# Shaping a minibinder against a 5'-nucleotidase domain protein

A glutamate projects from a short helix of our target, offering a negative charge right beside a nonpolar valine and leucine. The target is a 5'-nucleotidase C-terminal domain-containing protein from Eggerthella lenta, and its partner is a 64-residue minibinder. Every structure here is predicted, and every verdict on binding is computed from those structures, never measured.

Target sequence: MKSNKSETQIGDVVAHIERDLSREETVRYFADAFREYGGTDLCLMLPGGMADGQMHPYGISGKLYEGELHANELTVLLPNAGKPVPTLAPARISGEDLRAVLESGRTFERKDASREALAPFRYEVSGAEVDYDADRKVRSLKVNGVEVADEDVFTVTYFDGAVETSRLTDAAVSDVKPAPAFTACKAAR

Starting binder: MSLEEIVAELSKGYVPKEALEKQKKLLKEYEERRGELSELERAQLDYAIKLQRQYDDGEEFMNQ

Predicted structure:
Amino acid sequence: MKSNKSETQIGDVVAHIERDLSREETVRYFADAFREYGGTDLCLMLPGGMADGQMHPYGISGKLYEGELHANELTVLLPNAGKPVPTLAPARISGEDLRAVLESGRTFERKDASREALAPFRYEVSGAEVDYDADRKVRSLKVNGVEVADEDVFTVTYFDGAVETSRLTDAAVSDVKPAPAFTACKAAR
Amino acid sequence: MSLEEIVAELSKGYVPKEALEKQKKLLKEYEERRGELSELERAQLDYAIKLQRQYDDGEEFMNQ
Repeated sequence: MKSNKSETQIGDVVAHIERDLSREETVRYFADAFREYGGTDLCLMLPGGMADGQMHPYGISGKLYEGELHANELTVLLPNAGKPVPTLAPARISGEDLRAVLESGRTFERKDASREALAPFRYEVSGAEVDYDADRKVRSLKVNGVEVADEDVFTVTYFDGAVETSRLTDAAVSDVKPAPAFTACKAAR
Repeated sequence: MSLEEIVAELSKGYVPKEALEKQKKLLKEYEERRGELSELERAQLDYAIKLQRQYDDGEEFMNQ
């Protein structure tokens, strides 16, 4: 029996990307995939980044380019909250907290504290339609075509650490292996 | 440093910036000799270049 070392090191093809995606489109792509995998009403996802070759632990680090997406490159792309394996969690979020999270965004820390703070990065959300005004306030927020009321409650999938737990209830953290979880989501399409 | 080693390092999800720059020079040298590479080495080269784009995209995003 012979093994192909490139197959082991690179991993299976898990998707064919039809065209280069922007940063926002890439984050949305993963939000859609993990919403489906999690089986929740919503998925909240952040863009991520790298500083000094180290990925930001709460967001999607890169962009998707036309061609094959390989399972093992997900280790570079997916957030891991400082853990060896990305952890995906379901929780519940109220309409009021969902609006607040979308408006506040999340700030990435700079290594050099003397630099100006970055503006907050906005979440991408799958399962809702969001419209913002010029001041980053949510002008409309709809789920399935219906404007979200403050007291509504939705199930939400998110990567551990990406959403403040004070905004969530019934949060449960589980270990999720990146390649198998993403492949399962793609197969449902 | 072999293409296998470069891919292994990039796959860890972090590589210091100075090491990334060294790897970029090495990958350029491998690309210049692409016709001499085995089929496995060509696949590793293409994959390593793809992974480095992810690091570059992340750095660019954080510096905007």

That glutamate is target E73. The binder's third helix meets it with Y47, K50 and L51, then runs on to the target loops bearing M50 and Y65. The binder's first helix touches target K5 and Q9, and the loop after it reaches target G53. Each mutant is made from, and compared with, the incumbent, the best design so far.

## Along the third helix

What happens with A43D, which puts an acid where the binder's alanine only grazes target S6 and I10?

Computed binding is about the same, and the starting design stays. The aspartate grazes the same residues, so it probably has little to gain or disturb.

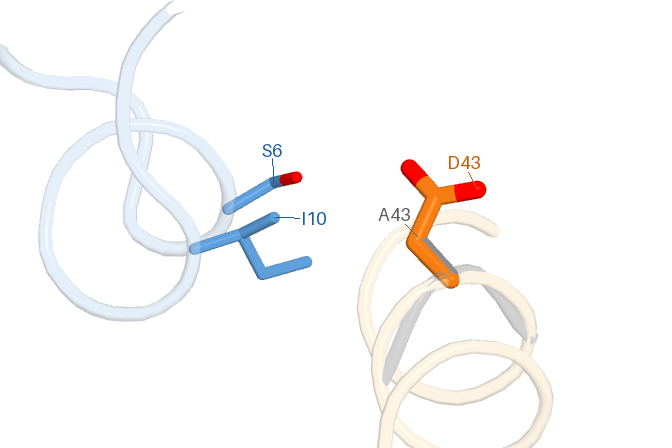
Binder change A43D, with the old side chain in gray, the new one in orange, and target S6 and I10 in blue. The close-ups each come from a single predicted structure, whose polar contacts are dashed; a bond that most other predictions lack is treated as absent in the text.

Binder Q54 hydrogen-bonds to the backbone of target K63 and rests against L77. What does Q54H do?

It scores above the start and becomes the incumbent. Histidine keeps both contacts and adds a hydrogen bond to target E73. With two nitrogens, its ring seems well suited to linking these polar partners while lying against the leucine.

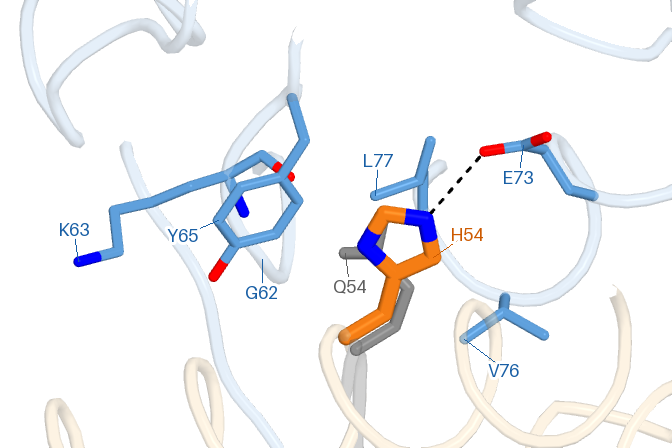
Binder change Q54H among target K63, Y65, E73 and L77.

## The helix end and the target's loops

How about E39Q/D57L/F61I/N63L? Binder E39 touches target M1, and N63 brushes target R110. Binder D57 lies against target G62 and K63, hydrogen-bonding to Y65 and, through its own backbone, to R23. Binder F61 nestles among target R23, P47, G48 and F121.

This mutant ranks far worse and is dropped. It cannot be placed reliably on the target. Losing the aspartate's hydrogen bond or the aromatic ring could be responsible, but the changes cannot be separated.

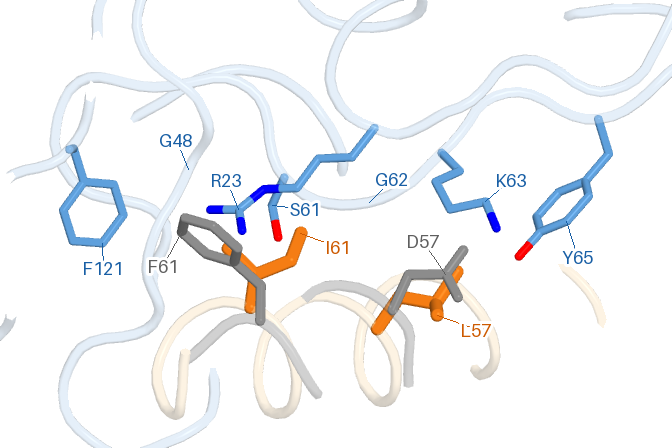
Binder changes F61I and D57L with target R23, K63, Y65 and F121.

What would you expect from S11F/F61L, which replaces that same ring along with a binder serine that skims target Q9, T75 and V76?

Computed binding goes down, so the incumbent stands. Binder F11 now meets target Q9 and N72, and binder E59 reaches target M50 and A51, but L61 retains only target R23. Leucine probably cannot fill the space that the broad ring covers.

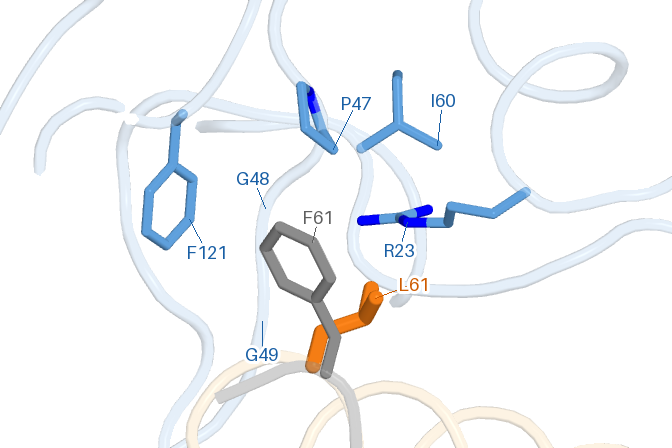
Binder change F61L beside target R23, P47, G48 and F121.

Where does E4R/Q44M/H54N/G58F land? Binder Q44 and the backbone of E4 hydrogen-bond to target Q9, binder H54 links target K63 and E73, and binder G58 pairs backbone to backbone with target M50.

It scores far below the incumbent and is set aside, with no dependable bound arrangement. A phenyl ring may not fit where glycine lets the backbones approach, although the other changes could also contribute.

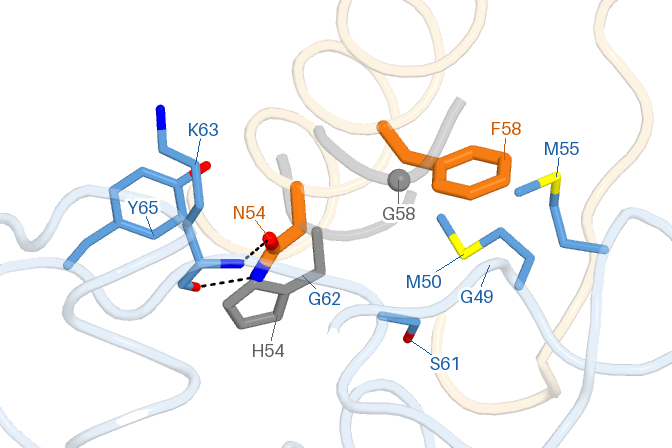
Binder changes H54N and G58F near target M50, G62, K63 and Y65.

And A8L/L40F/K50L/G58S? Besides that glycine, it replaces binder A8, which grazes target Q9, and L40, which leans on target K5 and S6. Binder K50 forms a salt bridge with target E73 and hydrogen-bonds to H70 and the backbone of E68.

The combination is predicted to be severely damaging and is not kept. Binder L50 still touches target E73, but the lysine's polar bonds are gone, a plausible cost. Binder S58 trades the bond to target M50 for one to the G62 backbone and touches G49. Binder L8 and F40 merely brush target Q9.

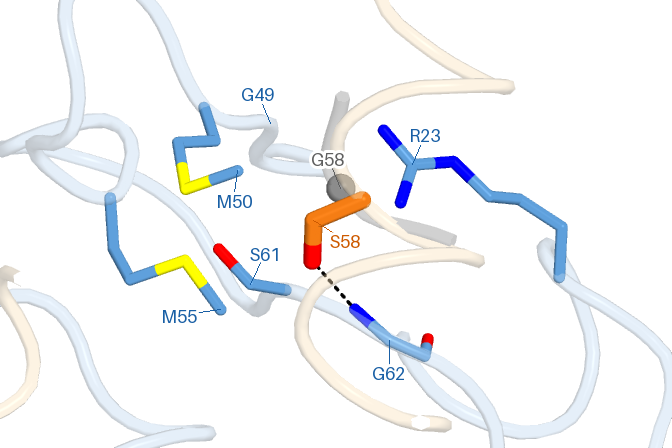
Binder change G58S with target G49, M50 and G62.

## The flanks of the interface

Binder Y14 rests on target G53, while its neighbor V15 has no steady partner in the incumbent. What follows from Y14S/V15I/K50Y/F61V, which also replaces the lysine facing target E73 and the ring beside target F121?

Computed binding falls steeply, and the incumbent remains. No trustworthy complex emerges. Binder positions 50 and 61 are reasonable suspects given their extensive contacts, but neither is tested alone.

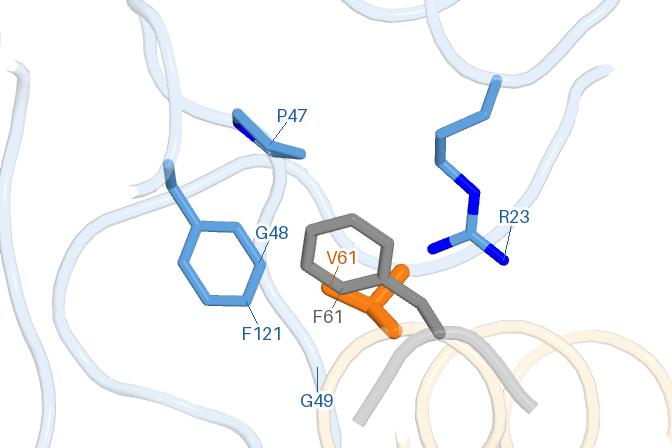
Binder change F61V with target R23, P47, G48 and F121.

How does E4K/L40H fare, given that binder E4 bonds through its backbone to target Q9 and binder L40 lies against target K5 and S6?

It ranks worse and is discarded. Binder K4 keeps the backbone bond, but H40 finds no lasting contact, and distant F61 slips off target P47 and F121. Lost packing may explain the result, and a lysine near target K5 might add repulsion.

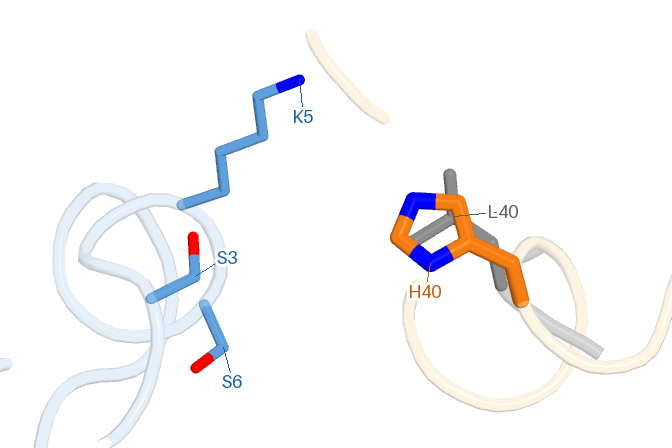
Binder change L40H beside target S3, K5 and S6.

## Around target E73 and G53

What does H54D do by itself, replacing the binder histidine that hydrogen-bonds to target E73 and the K63 backbone?

The mutant scores below the incumbent, so histidine stays. Aspartate still touches target L77, but it loses both hydrogen bonds and puts a negative charge close to E73. Together with Q54H, this suggests that the position favors a donor able to reach the glutamate.

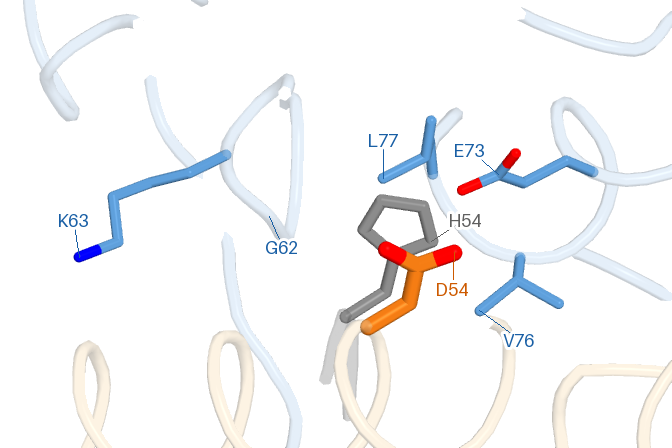
Binder change H54D among target K63, E73 and L77.

Binder Y47 lies against target I10 and E73 and hydrogen-bonds to the latter's backbone, while binder Y14 touches target G53. Which way does Y14E/Y47L go?

Computed binding goes up, and both changes are carried forward. Binder L47 fits against target I10, H70 and E73, while E14 hardly reaches target G53. Binder S11 gains hydrogen bonds to target N72 and T75, although contacts with target Q9 fall away. Leucine may let the helices settle differently, but the credit belongs to the pair.

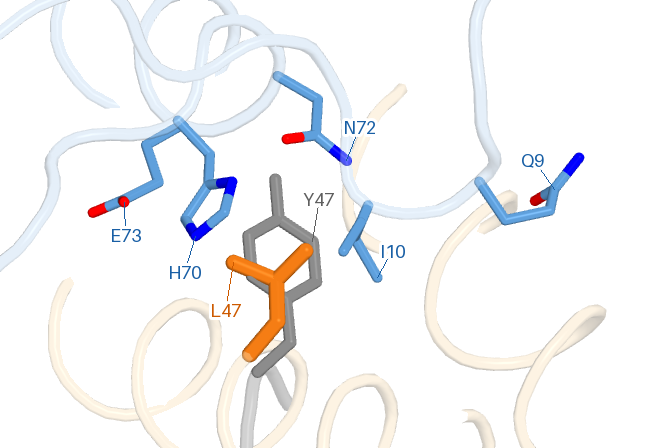
Binder change Y47L with target I10, H70, N72 and E73.

What about E14Q/E59D, where binder E14 only skims target G53 and binder E59 does likewise at target M50 and D52?

The pair is predicted to be tolerated, ranking about level, and the incumbent is retained. Binder Q14 picks up target A81, and D59 just brushes target M50. These peripheral contacts apparently count for little here.

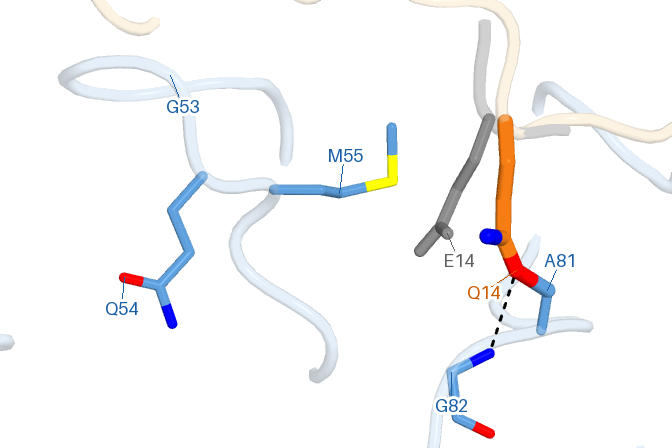
Binder change E14Q near target G53, Q54 and A81.

Binder A43 scarcely reaches target I10, and binder L51 presses on target E73. How does A43K/L51N compare?

It ranks better and takes over as the incumbent. Binder K43 lies against target I10, while N51 hydrogen-bonds to target N72 and touches V76. The first helix also regains its contacts with target Q9. Lysine's long stem may supply packing, and an amide may suit the polar surroundings better than leucine does. Either or both could matter.

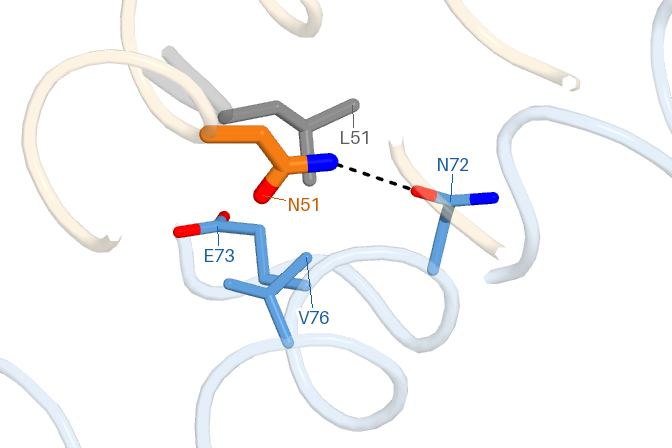
Binder change L51N with target N72, E73 and V76.

## Beside target S6 and I10

What comes of K43D/L47A, when both old binder side chains rest on target I10 and the leucine also meets target N72 and E73?

It scores far below the incumbent, and neither change survives. Binder D43 gains a salt bridge to target K5, yet A47 only grazes target I10 and N72, and binder N51 loses its hydrogen bond. Since aspartate at 43 is tolerated in the starting design, shrinking the leucine is the likelier cause, though losing the lysine may contribute.

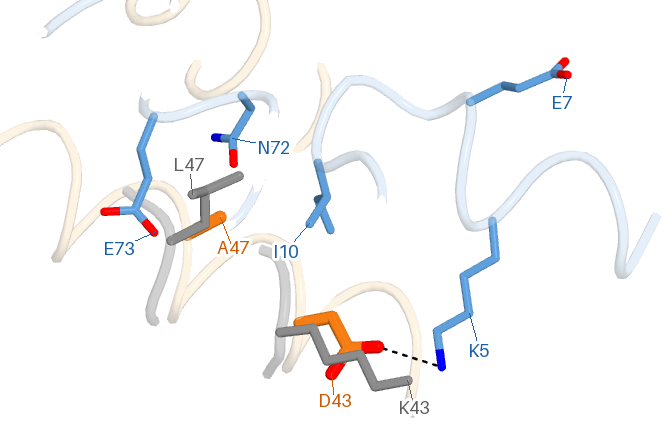
Binder changes L47A and K43D near target K5, I10, N72 and E73.

How would you place V15I/L40M/Y55R/N63A? Binder V15 and N63 lack steady partners, L40 touches target S6, and binder Y55 lies against target M50 and V76.

The set is predicted to be advantageous and is adopted whole. Binder I15 makes a backbone hydrogen bond with target G53, and binder M40 spans target S6 and E7. Binder R55 stays against target M50 while bonding to the G53 backbone, and binder A63 remains without a partner. A better hold on both flanks is a plausible reason, with no single change isolated.

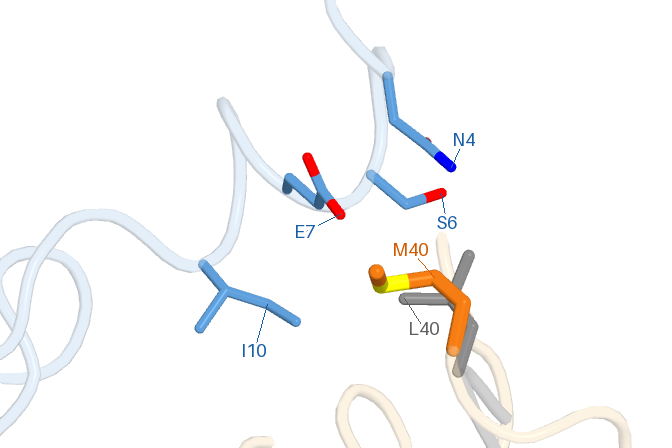
Binder change L40M beside target S6, E7 and I10.

Binder L47 now sits against target I10 and N72. What does L47R do there?

Computed binding drops sharply, and leucine is kept. The mutant has no reliable placement, so there are no new contacts to inspect. Arginine's long, charged side chain is probably hard to accommodate beside target I10, even with E73 nearby.

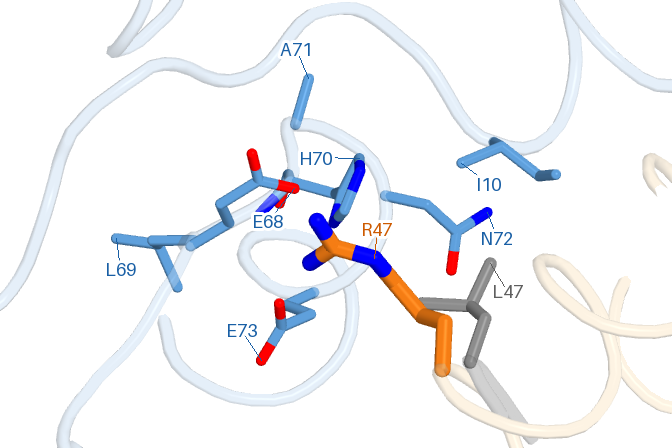
Binder change L47R laid onto the earlier design's pose, with target I10, H70, N72 and E73.

## The whole interface

The best design carries Y14E/V15I/L40M/A43K/Y47L/L51N/Q54H/Y55R/N63A. It ranks far better than the start, and its interface is predicted with confidence.

Final binder: MSLEEIVAELSKGEIPKEALEKQKKLLKEYEERRGELSEMERKQLDLAIKNQRHRDDGEEFMAQ

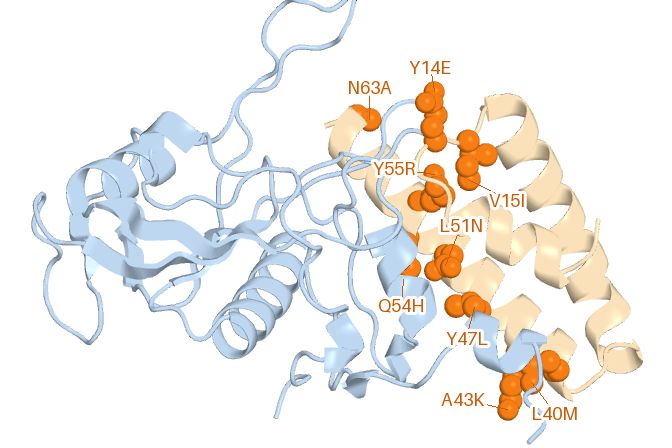
The final complex, with the target in pale blue, the binder in pale orange, and side chains that differ from the start as orange spheres.

So what does this target want? The predictions favor a third helix that combines polar bonds around target E73 with nonpolar packing nearby. The clearest evidence comes from single changes in the binder: histidine at 54 ranks above glutamine and aspartate, and leucine at 47 ranks far above arginine.

Combined changes suggest, less directly, keeping the binder's lysine at 50 for target E73, aspartate at 57 for target Y65, glycine at 58 against target M50, and phenylalanine at 61 beside target R23. They also favor a flexible nonpolar side chain at binder position 40, lysine at 43, a small amide at 51 and a long hydrogen-bond donor at 55.

The predictions argue against an acid at binder position 54 and arginine at 47. More tentatively, they discourage a tiny side chain at 47, added bulk at 58, and giving up the charge at 50 or the ring at 61.